# Minibinder substitutions against a tetratricopeptide repeat-containing protein

The target is a tetratricopeptide repeat-containing protein.

Target sequence: MKKWMFFGALLCLGLGGCATHGCDTSAPGSPCRADYLLYQNDMLQAKLLINERREENYELASALLKRAAKQDATGEAEFYQAVLLIRLGADEHQVNDMLKESADRKYPLAIALLAERTATRDQEKALIYRSQYDELDVAKSGYPSFAQALIVVNKLVARNK

Starting binder sequence: MSYELALTLLDTLRESGIEDKDLLRFEAAQFRNQAARMPEGSEQREAYEKLAEVLEKVADEGVEEAYEEVRKERDKEENQ

Backbone model:
């Protein structure tokens, strides 16, 4: 835990003084810069905690993701919240709602997971999610193929390695 | 560029036991996609591109080889 907090501080130091662009992150001490750096730290720390697979840390990871979601435009925060919900055996409706919020922002792993989770109950809807994945323009974006995305997400949602 | 950021990430990955190549490559692609939305030459863009590069090196070569490569780059740069 202690290293994770220092990791966020180190990231801030690397960006200090010369940052520019989008919101004014070049103005040290500005609320915009502080909010953005906090978002970067929260998201990274939560992902690291989730991949450590220590359930005692999931409450902290969830809190970090909820805070990161306020700044996150990528859908990543909602996707990782859904990963935690799945690992903890949460209600399927709650999981699917979280994944839909992530997929609405075109997060690749959420789209892939929804396609998979929907396939047994509603093949037409599953094909819609598969088509949404194809629209990500994988060759241009660098994101993995649909098959590779399923490999990644299925490892992530597994309760144990 | 802050080599300490890269070395801290590598230490964290080692301690956490995070070594799944498919996951690391996806996270690198995500960092590169976020970086592409940032202005060229910005420190934020460079940081995200470096994080992606580090994750790609770990996926390709493992964490120990990636760590030694970054450490050697830091040492060479400091002697220039």
């Amino acid at each position: 835990m202690k290293k994770w907090m220092f990791f966020g501080a180190l990231l801030c130091l690397g960006l200090g003084g010369c940052a520019t662009h989008g919101c004014d992150t070049s103005a040290p001490g500005s609320p915009c810069r502080a909010d953005y750096l906090l978002y970067q730290n929260d998201m990274l720390q939560a992902k690291l905690l989730i991949n450590e697979r220590r359930e005692e840390n999931y409450e902290l990871a969830s809190a970090l993701l909820k805070r990161a979601a306020k700044q996150d435009a990528t859908g990543e925060a909602e996707f990782y919240q859904a990963v935690l919900l799945i690992r903890l055996g949460a209600d399927e409706h709650q999981v699917n709602d979280m994944l839909k919020e992530s997929a609405d922002r075109k997060y690749p792993l959420a789209i892939a997971l929804l396609a998979e989770r929907t396939a047994t109950r509603d093949q037409e809807k599953a094909l819609i999610y598969r088509s949404q994945y194809d629209e990500l323009d994988v060759a241009k974006s660098g994101y993995p193929s649909f098959a590779q995305a399923l490999i990644v997400v299925n490892k992530l949602v597994a309760r144990n390695k | 560029m802050s080599y300490e950021l890269a070395l801290t990430l590598l230490d964290t990955l080692r301690e956490s036991g995070i070594e799944d190549k498919d996951l690391l490559r996806f996270e690198a692609a995500q960092f590169r996609n976020q970086a592409a939305r940032m202005p060229e030459g910005s420190e934020q863009r460079e940081a995200y591109e470096k994080l992606a590069e580090v994750l790609e090196k770990v996926a390709d070569e493992g964490v120990e080889e990636a760590y030694e490569e970054v450490r050697k780059e830091r040492d060479k740069e400091e002697n220039q």

All structures here are models, and the effects on binding are computed estimates that no experiment has checked.

1. The first variant makes Phe26Lys in the binder's helix 2 and Gln44Ala in helix 3. Predicted affinity is far lower than at the start, and no reliable pose emerges. Phe26 had nestled among target Tyr107, Leu109, Pro144 and Val152, a largely nonpolar patch that probably suits lysine poorly. Alanine also gives up a hydrogen bond to target Thr25, so either substitution could contribute.

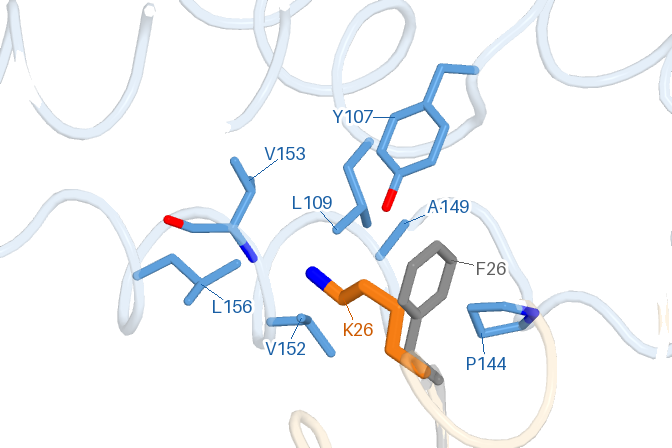
Phe26Lys laid onto the earlier pose near target Tyr107, Leu109, Pro144 and Val152, with the old side chain gray, the new one orange and target residues blue. Each close-up shows one of several predicted models, with close polar atoms joined by dashes; a bond that most other predictions lack is treated as absent in the text.

2. Glu15Gln in helix 1 and Asp20Thr in the following loop give much lower predicted affinity. Binder position 15 has no steady contact before or after. Threonine still touches target Lys155 but cannot form aspartate's salt bridge, and binder Asp22 loses its bridge to the same lysine. Lost charge pairing is a likely cause.

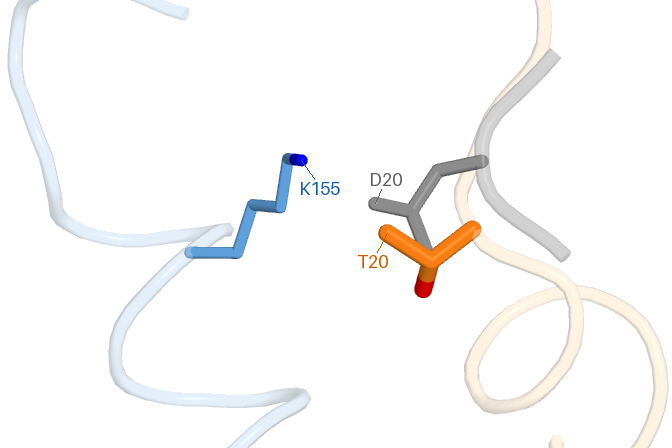
Asp20Thr beside target Lys155.

3. With Leu9Gly and Glu15Thr, both in helix 1, predicted affinity is again far lower. The binder cannot be placed with confidence, although neither original residue had a steady target contact. Glycine and threonine both favor helices less than the residues they replace, so the helix itself may suffer.

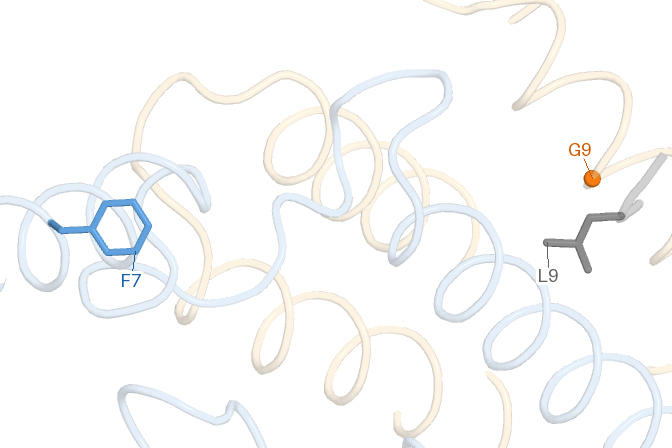
Leu9Gly with target Phe7.

4. Thr12Ser in helix 1 joins Glu27Leu in helix 2. Predicted affinity is much lower, with no dependable pose. Thr12 had rested on target Leu48, while Glu27 formed a salt bridge with target Lys47 and a hydrogen bond with target Tyr80. Leucine can make neither bond, which may outweigh relief from the nearby negative charge of target Glu76.

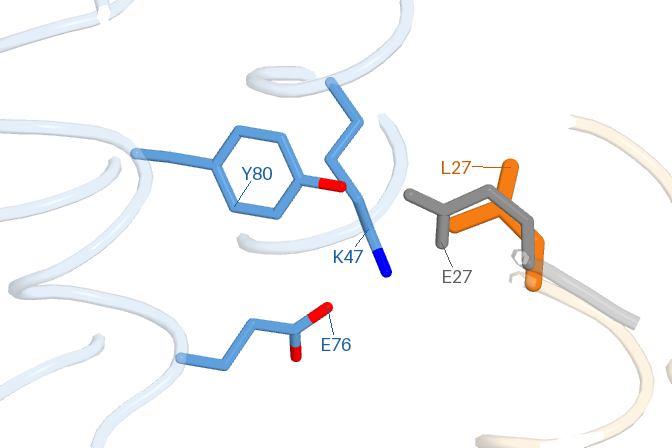
Glu27Leu with target Lys47, Glu76 and Tyr80.

5. Combining Ile18Met in the first loop with Phe26Leu and Ala29Gln in helix 2 leaves predicted affinity far lower and the pose uncertain. Ile18 had lain against target Asn51, and Ala29 only grazed the target. Leucine may cover the nonpolar patch less well than Phe26's ring, but the three effects cannot be separated.

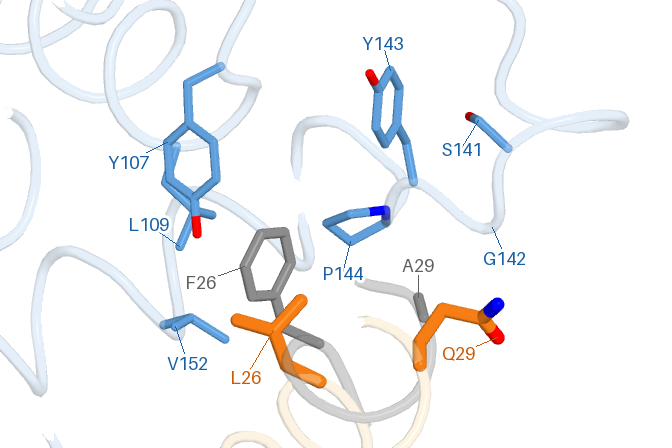
Phe26Leu and Ala29Gln near target Tyr107, Leu109, Tyr143 and Pro144.

6. Phe26Leu is next paired with Gln30Met, one helical turn along. Predicted affinity is far lower, and the model settles on no convincing pose. Besides losing the ring, the binder gives up Gln30's hydrogen bond to target Tyr143. Suspicion falls on the repeated Phe26Leu, though it is not tested alone.

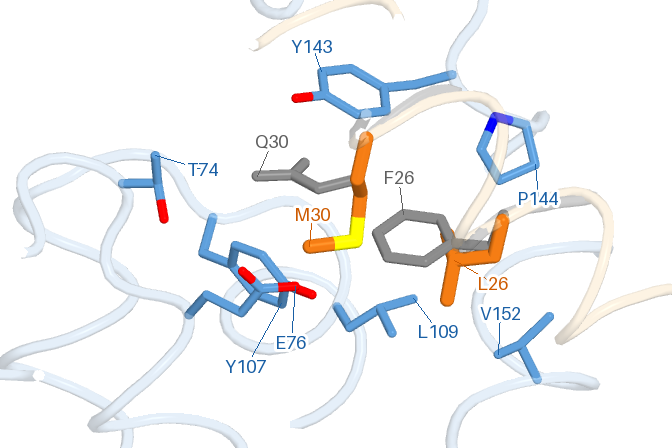
Phe26Leu and Gln30Met laid onto the earlier pose near target Glu76, Tyr107 and Tyr143.

7. Ser2Phe, Glu4Gln and Leu9Lys, all in helix 1, make predicted affinity much lower. None of the original residues held a steady contact. Now the pose shifts, with Gln4 against target Leu37 and Lys9 against target Leu44. Lys9 also lies near target Lys47, and repulsion between them may contribute. The starting binder remains the best design so far.

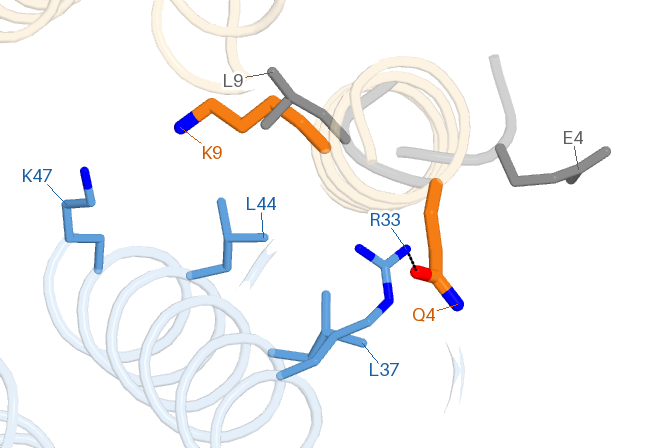
Leu9Lys and Glu4Gln near target Leu37, Leu44 and Lys47, with the old binder laid onto the new pose.

8. Thr12Arg in helix 1 and Leu23Trp in helix 2 give higher predicted affinity. Arginine keeps threonine's contact with target Leu48. Where Leu23 reached only target Leu156, tryptophan adds target Asn51 and Val152 and hydrogen-bonds to target Tyr80. A broad ring with a hydrogen-bond donor seems well suited to this partly polar site, though arginine may help too. Both substitutions are carried forward.

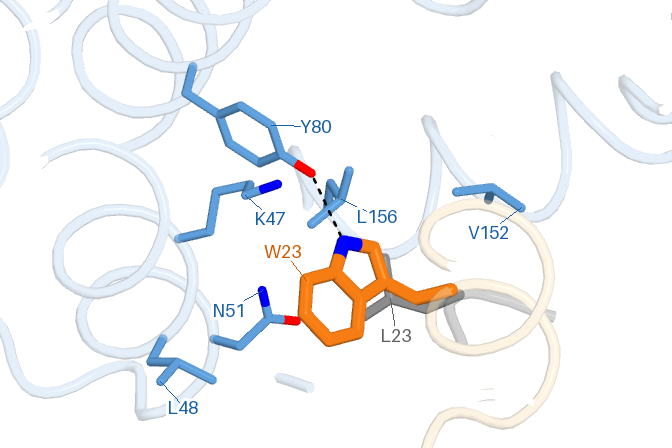
Leu23Trp among target Asn51, Tyr80, Val152 and Leu156.

9. Ala29Phe in helix 2 comes with Gln44Pro and Ala47Asn in helix 3, and predicted affinity is higher than for variant 8. Phe29 extends alanine's contact with target Tyr143 to Val138 and Pro144. Pro44 gives up the hydrogen bond to target Thr25 but lies against target Tyr36 and Leu37, and its backbone bonds to target Gln40. Proline is often tolerated near the start of a helix, as here. Asn47 hydrogen-bonds to the same Gln40, where alanine had no steady contact, and binder Arg12 gains a salt bridge to target Glu52. Any of these could help, and all three substitutions enter the best design so far.

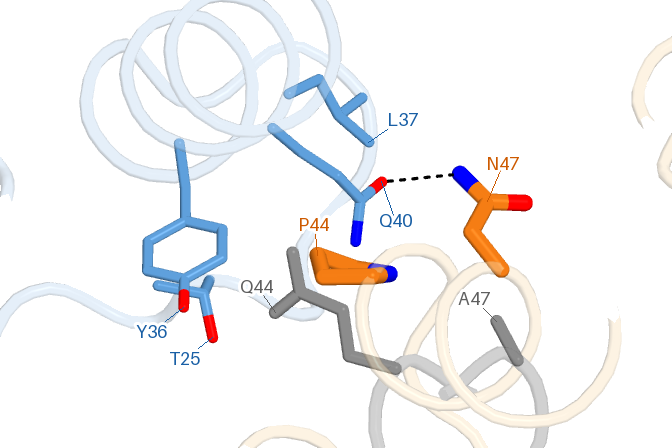
Gln44Pro and Ala47Asn with target Thr25, Tyr36, Leu37 and Gln40.

10. Ser16Leu in helix 1 and Gln34Tyr in helix 2 leave predicted affinity about the same. Leu16 adds contact with target Leu48, and Tyr34 trades a hydrogen bond to target Tyr39 for one to target Glu76. Meanwhile, binder Arg12 loses its hold on target Leu48 and Glu52. Gains and losses may cancel, and neither substitution is kept.

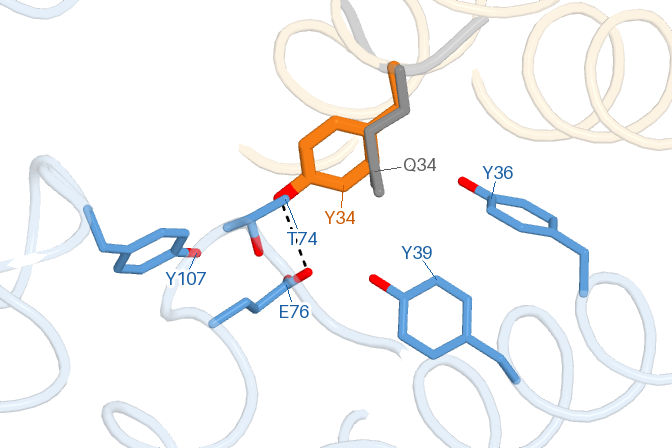
Gln34Tyr near target Tyr39, Thr74 and Glu76.

11. Predicted affinity is far lower with Leu5Ser in helix 1, Asp20Glu in the first loop and Tyr48Phe in helix 3. Binder position 5 only brushes the target either way. Glu20 keeps the charge yet loses the salt bridge to target Lys155, suggesting that length matters. Phe48 lacks the hydroxyl that bonded to target Tyr36, and its packing there and on target Gln40 largely disappears.

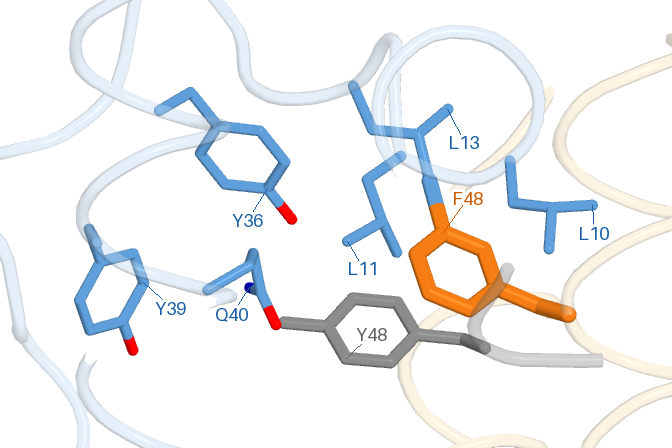
Tyr48Phe near target Tyr36 and Gln40.

12. Arg25Met, Phe29Trp and Gln30Leu, all in helix 2, bring little change in predicted affinity. Binder position 25 stays at the fringe. Trp29 retains target Tyr143 and Pro144, exchanges target Val138 for Pro108 and hydrogen-bonds to target Ser141. Leu30 settles against target Glu76 and Tyr107, where glutamine made little contact. Another aromatic seems acceptable at position 29, but the variant is not adopted.

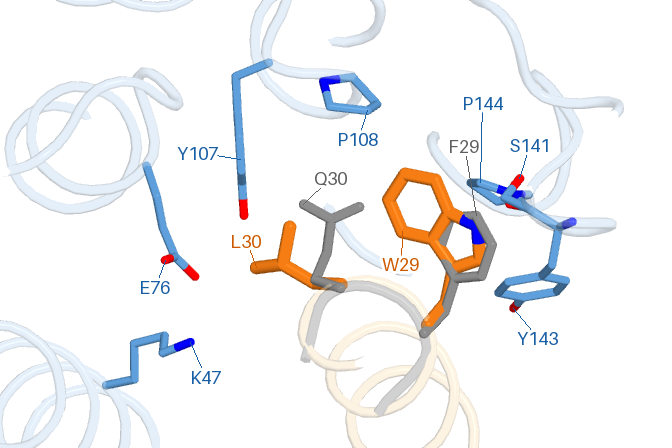
Phe29Trp and Gln30Leu near target Glu76, Tyr107, Ser141 and Tyr143.

13. Asp20Tyr in the first loop and Pro44Asp in helix 3 result in much lower predicted affinity. Tyr20 hydrogen-bonds to target Arg53 but forfeits the salt bridge to target Lys155. Asp44 pairs with target Arg33 while abandoning proline's contacts with target Tyr36, Leu37 and Gln40. Binder Gln34 and Met38 lose contacts too, so the new bonds apparently fail to compensate.

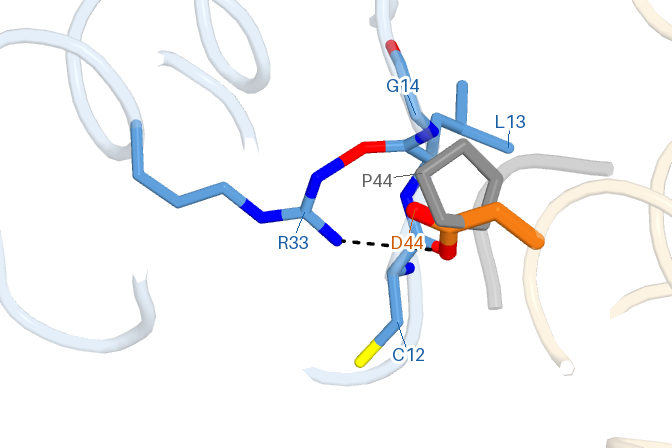
Pro44Asp with target Arg33, the old binder laid onto the new pose.

14. This variant carries Leu13Lys, Glu27Asp and Glu43Met, one in each helix. Its predicted affinity is lower. Position 13 loses a faint touch on target Leu48. Asp27, probably too short, no longer bonds to target Lys47 or Tyr80. Met43 still lies against target Arg33 and Leu37 but has no charge to pair with the arginine.

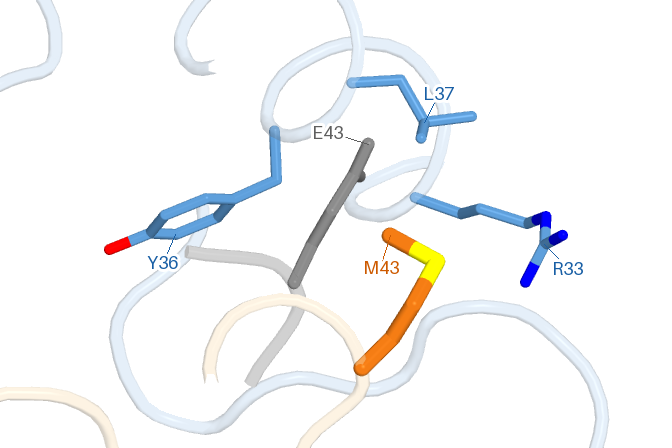
Glu43Met near target Arg33 and Leu37, with the old binder laid onto the new pose.

15. When Trp23Thr and Phe29Lys in helix 2 accompany Asn47His in helix 3, predicted affinity is far lower. Thr23 loses tryptophan's contacts with target Asn51, Tyr80 and Leu156. Lys29 meets only target Gly142, and His47 fails to keep the hydrogen bond to target Gln40. Three sites weaken together, which plausibly explains the size of the drop.

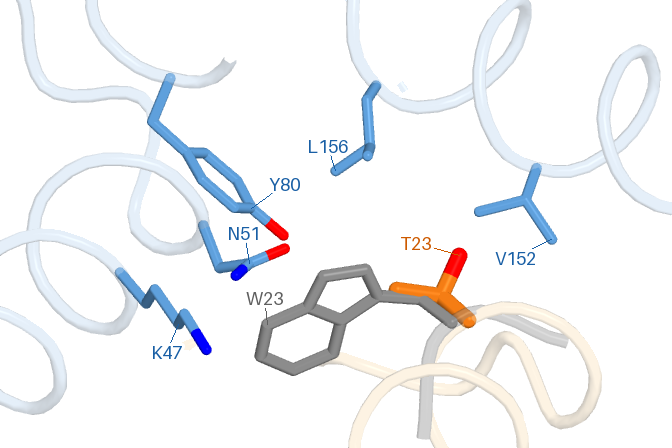
Trp23Thr near target Asn51, Tyr80, Val152 and Leu156.

16. Leu9Phe in helix 1, Pro39Lys in the second loop and Asn47Met in helix 3 yield lower predicted affinity. In the best design so far, Leu9 rests on target Leu48, whereas phenylalanine meets target Leu44 instead. Binder position 39 remains peripheral. Met47 has no steady contact, and the missing hydrogen bond to target Gln40 may be part of the cost.

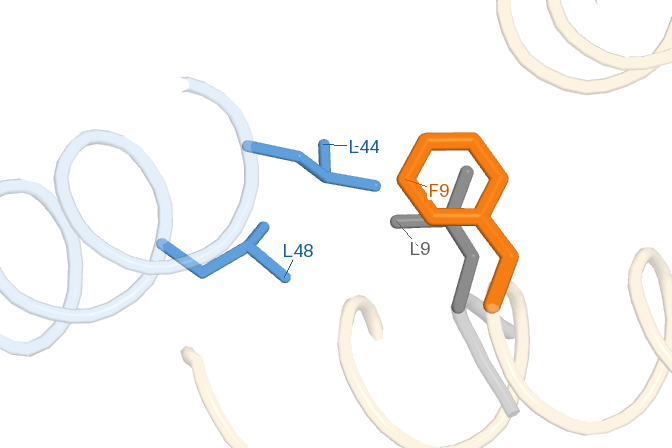
Leu9Phe with target Leu44 and Leu48.

17. For Phe26Leu with Phe29Asp, both in helix 2, predicted affinity is lower. Leu26 retains target Leu109, Pro144 and Val152 but loses target Tyr107 and a backbone hydrogen bond to target Tyr143. Small, charged Asp29 gives up the ring's packing on target Val138, Tyr143 and Pro144. Both sites appear to prefer aromatic bulk.

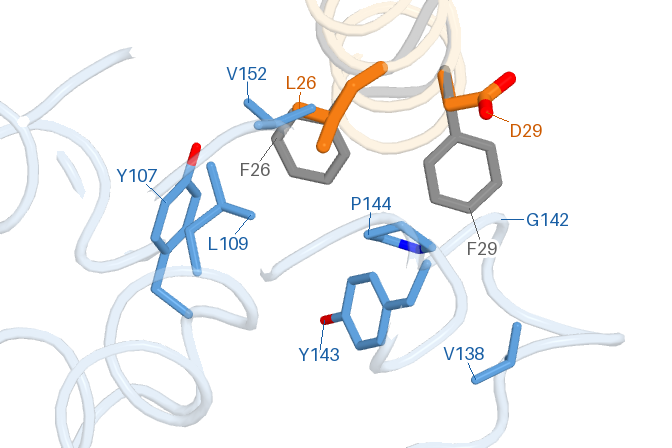
Phe26Leu and Phe29Asp near target Tyr107, Val138, Tyr143 and Pro144.

18. Arg12Asn and Leu13Val, neighbors in helix 1, give lower predicted affinity. Asn12 still touches target Leu48, but the salt bridge to target Glu52 is gone, suggesting that arginine's reach and charge are useful. Val13 also loses leucine's marginal contact with target Leu48 and is less suited to a helix.

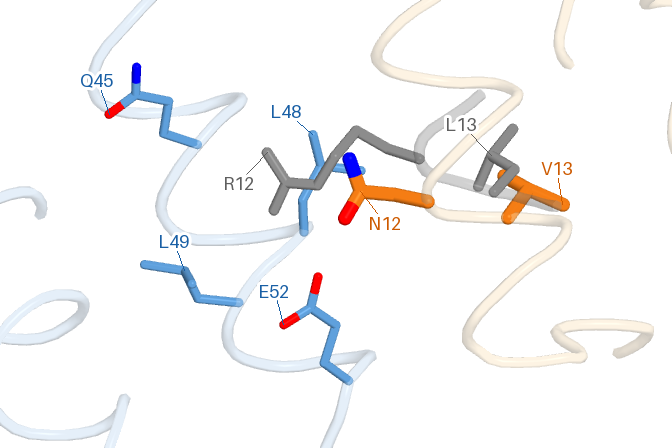
Arg12Asn and Leu13Val near target Leu48 and Glu52.

The best design overall is variant 9, carrying Thr12Arg, Leu23Trp, Ala29Phe, Gln44Pro and Ala47Asn. Its predicted affinity is far higher than the starting binder's, and its interface is modeled with confidence.

Final binder sequence: MSYELALTLLDRLRESGIEDKDWLRFEAFQFRNQAARMPEGSEPRENYEKLAEVLEKVADEGVEEAYEEVRKERDKEENQ

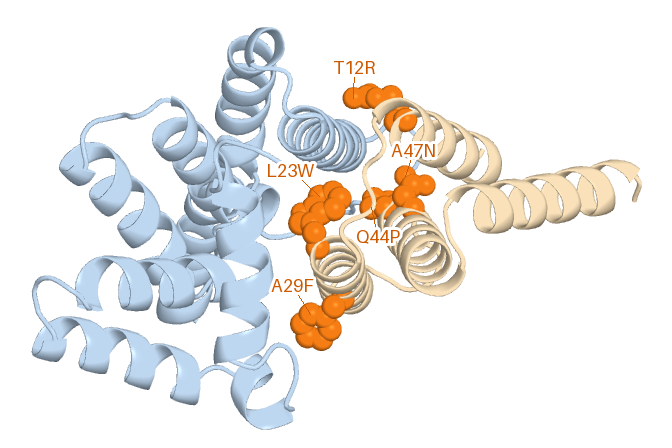
The final complex, with the target pale blue, the binder pale orange and side chains that differ from the start as orange spheres.

Every variant changes several residues, so preferences at single positions are inferences. The predictions favor an aromatic face on binder helix 2: Trp23 at target Asn51, Tyr80 and Leu156, Phe26 in the patch around target Tyr107, Leu109 and Val152, and phenylalanine or tryptophan at position 29 over target Tyr143 and Pro144.

Around this face, they favor complementary charges of the right length: binder Asp20 and Asp22 for target Lys155, Glu27 for target Lys47, Arg12 for target Glu52, and Glu43 for target Arg33. On binder helix 3, Pro44, Asn47 and Tyr48 supply packing and hydrogen bonds around target Tyr36 and Gln40.

The predictions argue against smaller or charged replacements for the aromatics, against glycine or lysine at binder position 9, and against assuming that conservative swaps are harmless. Asp20Glu, Glu27Asp and Tyr48Phe each lose a specific polar bond in a variant with lower predicted affinity.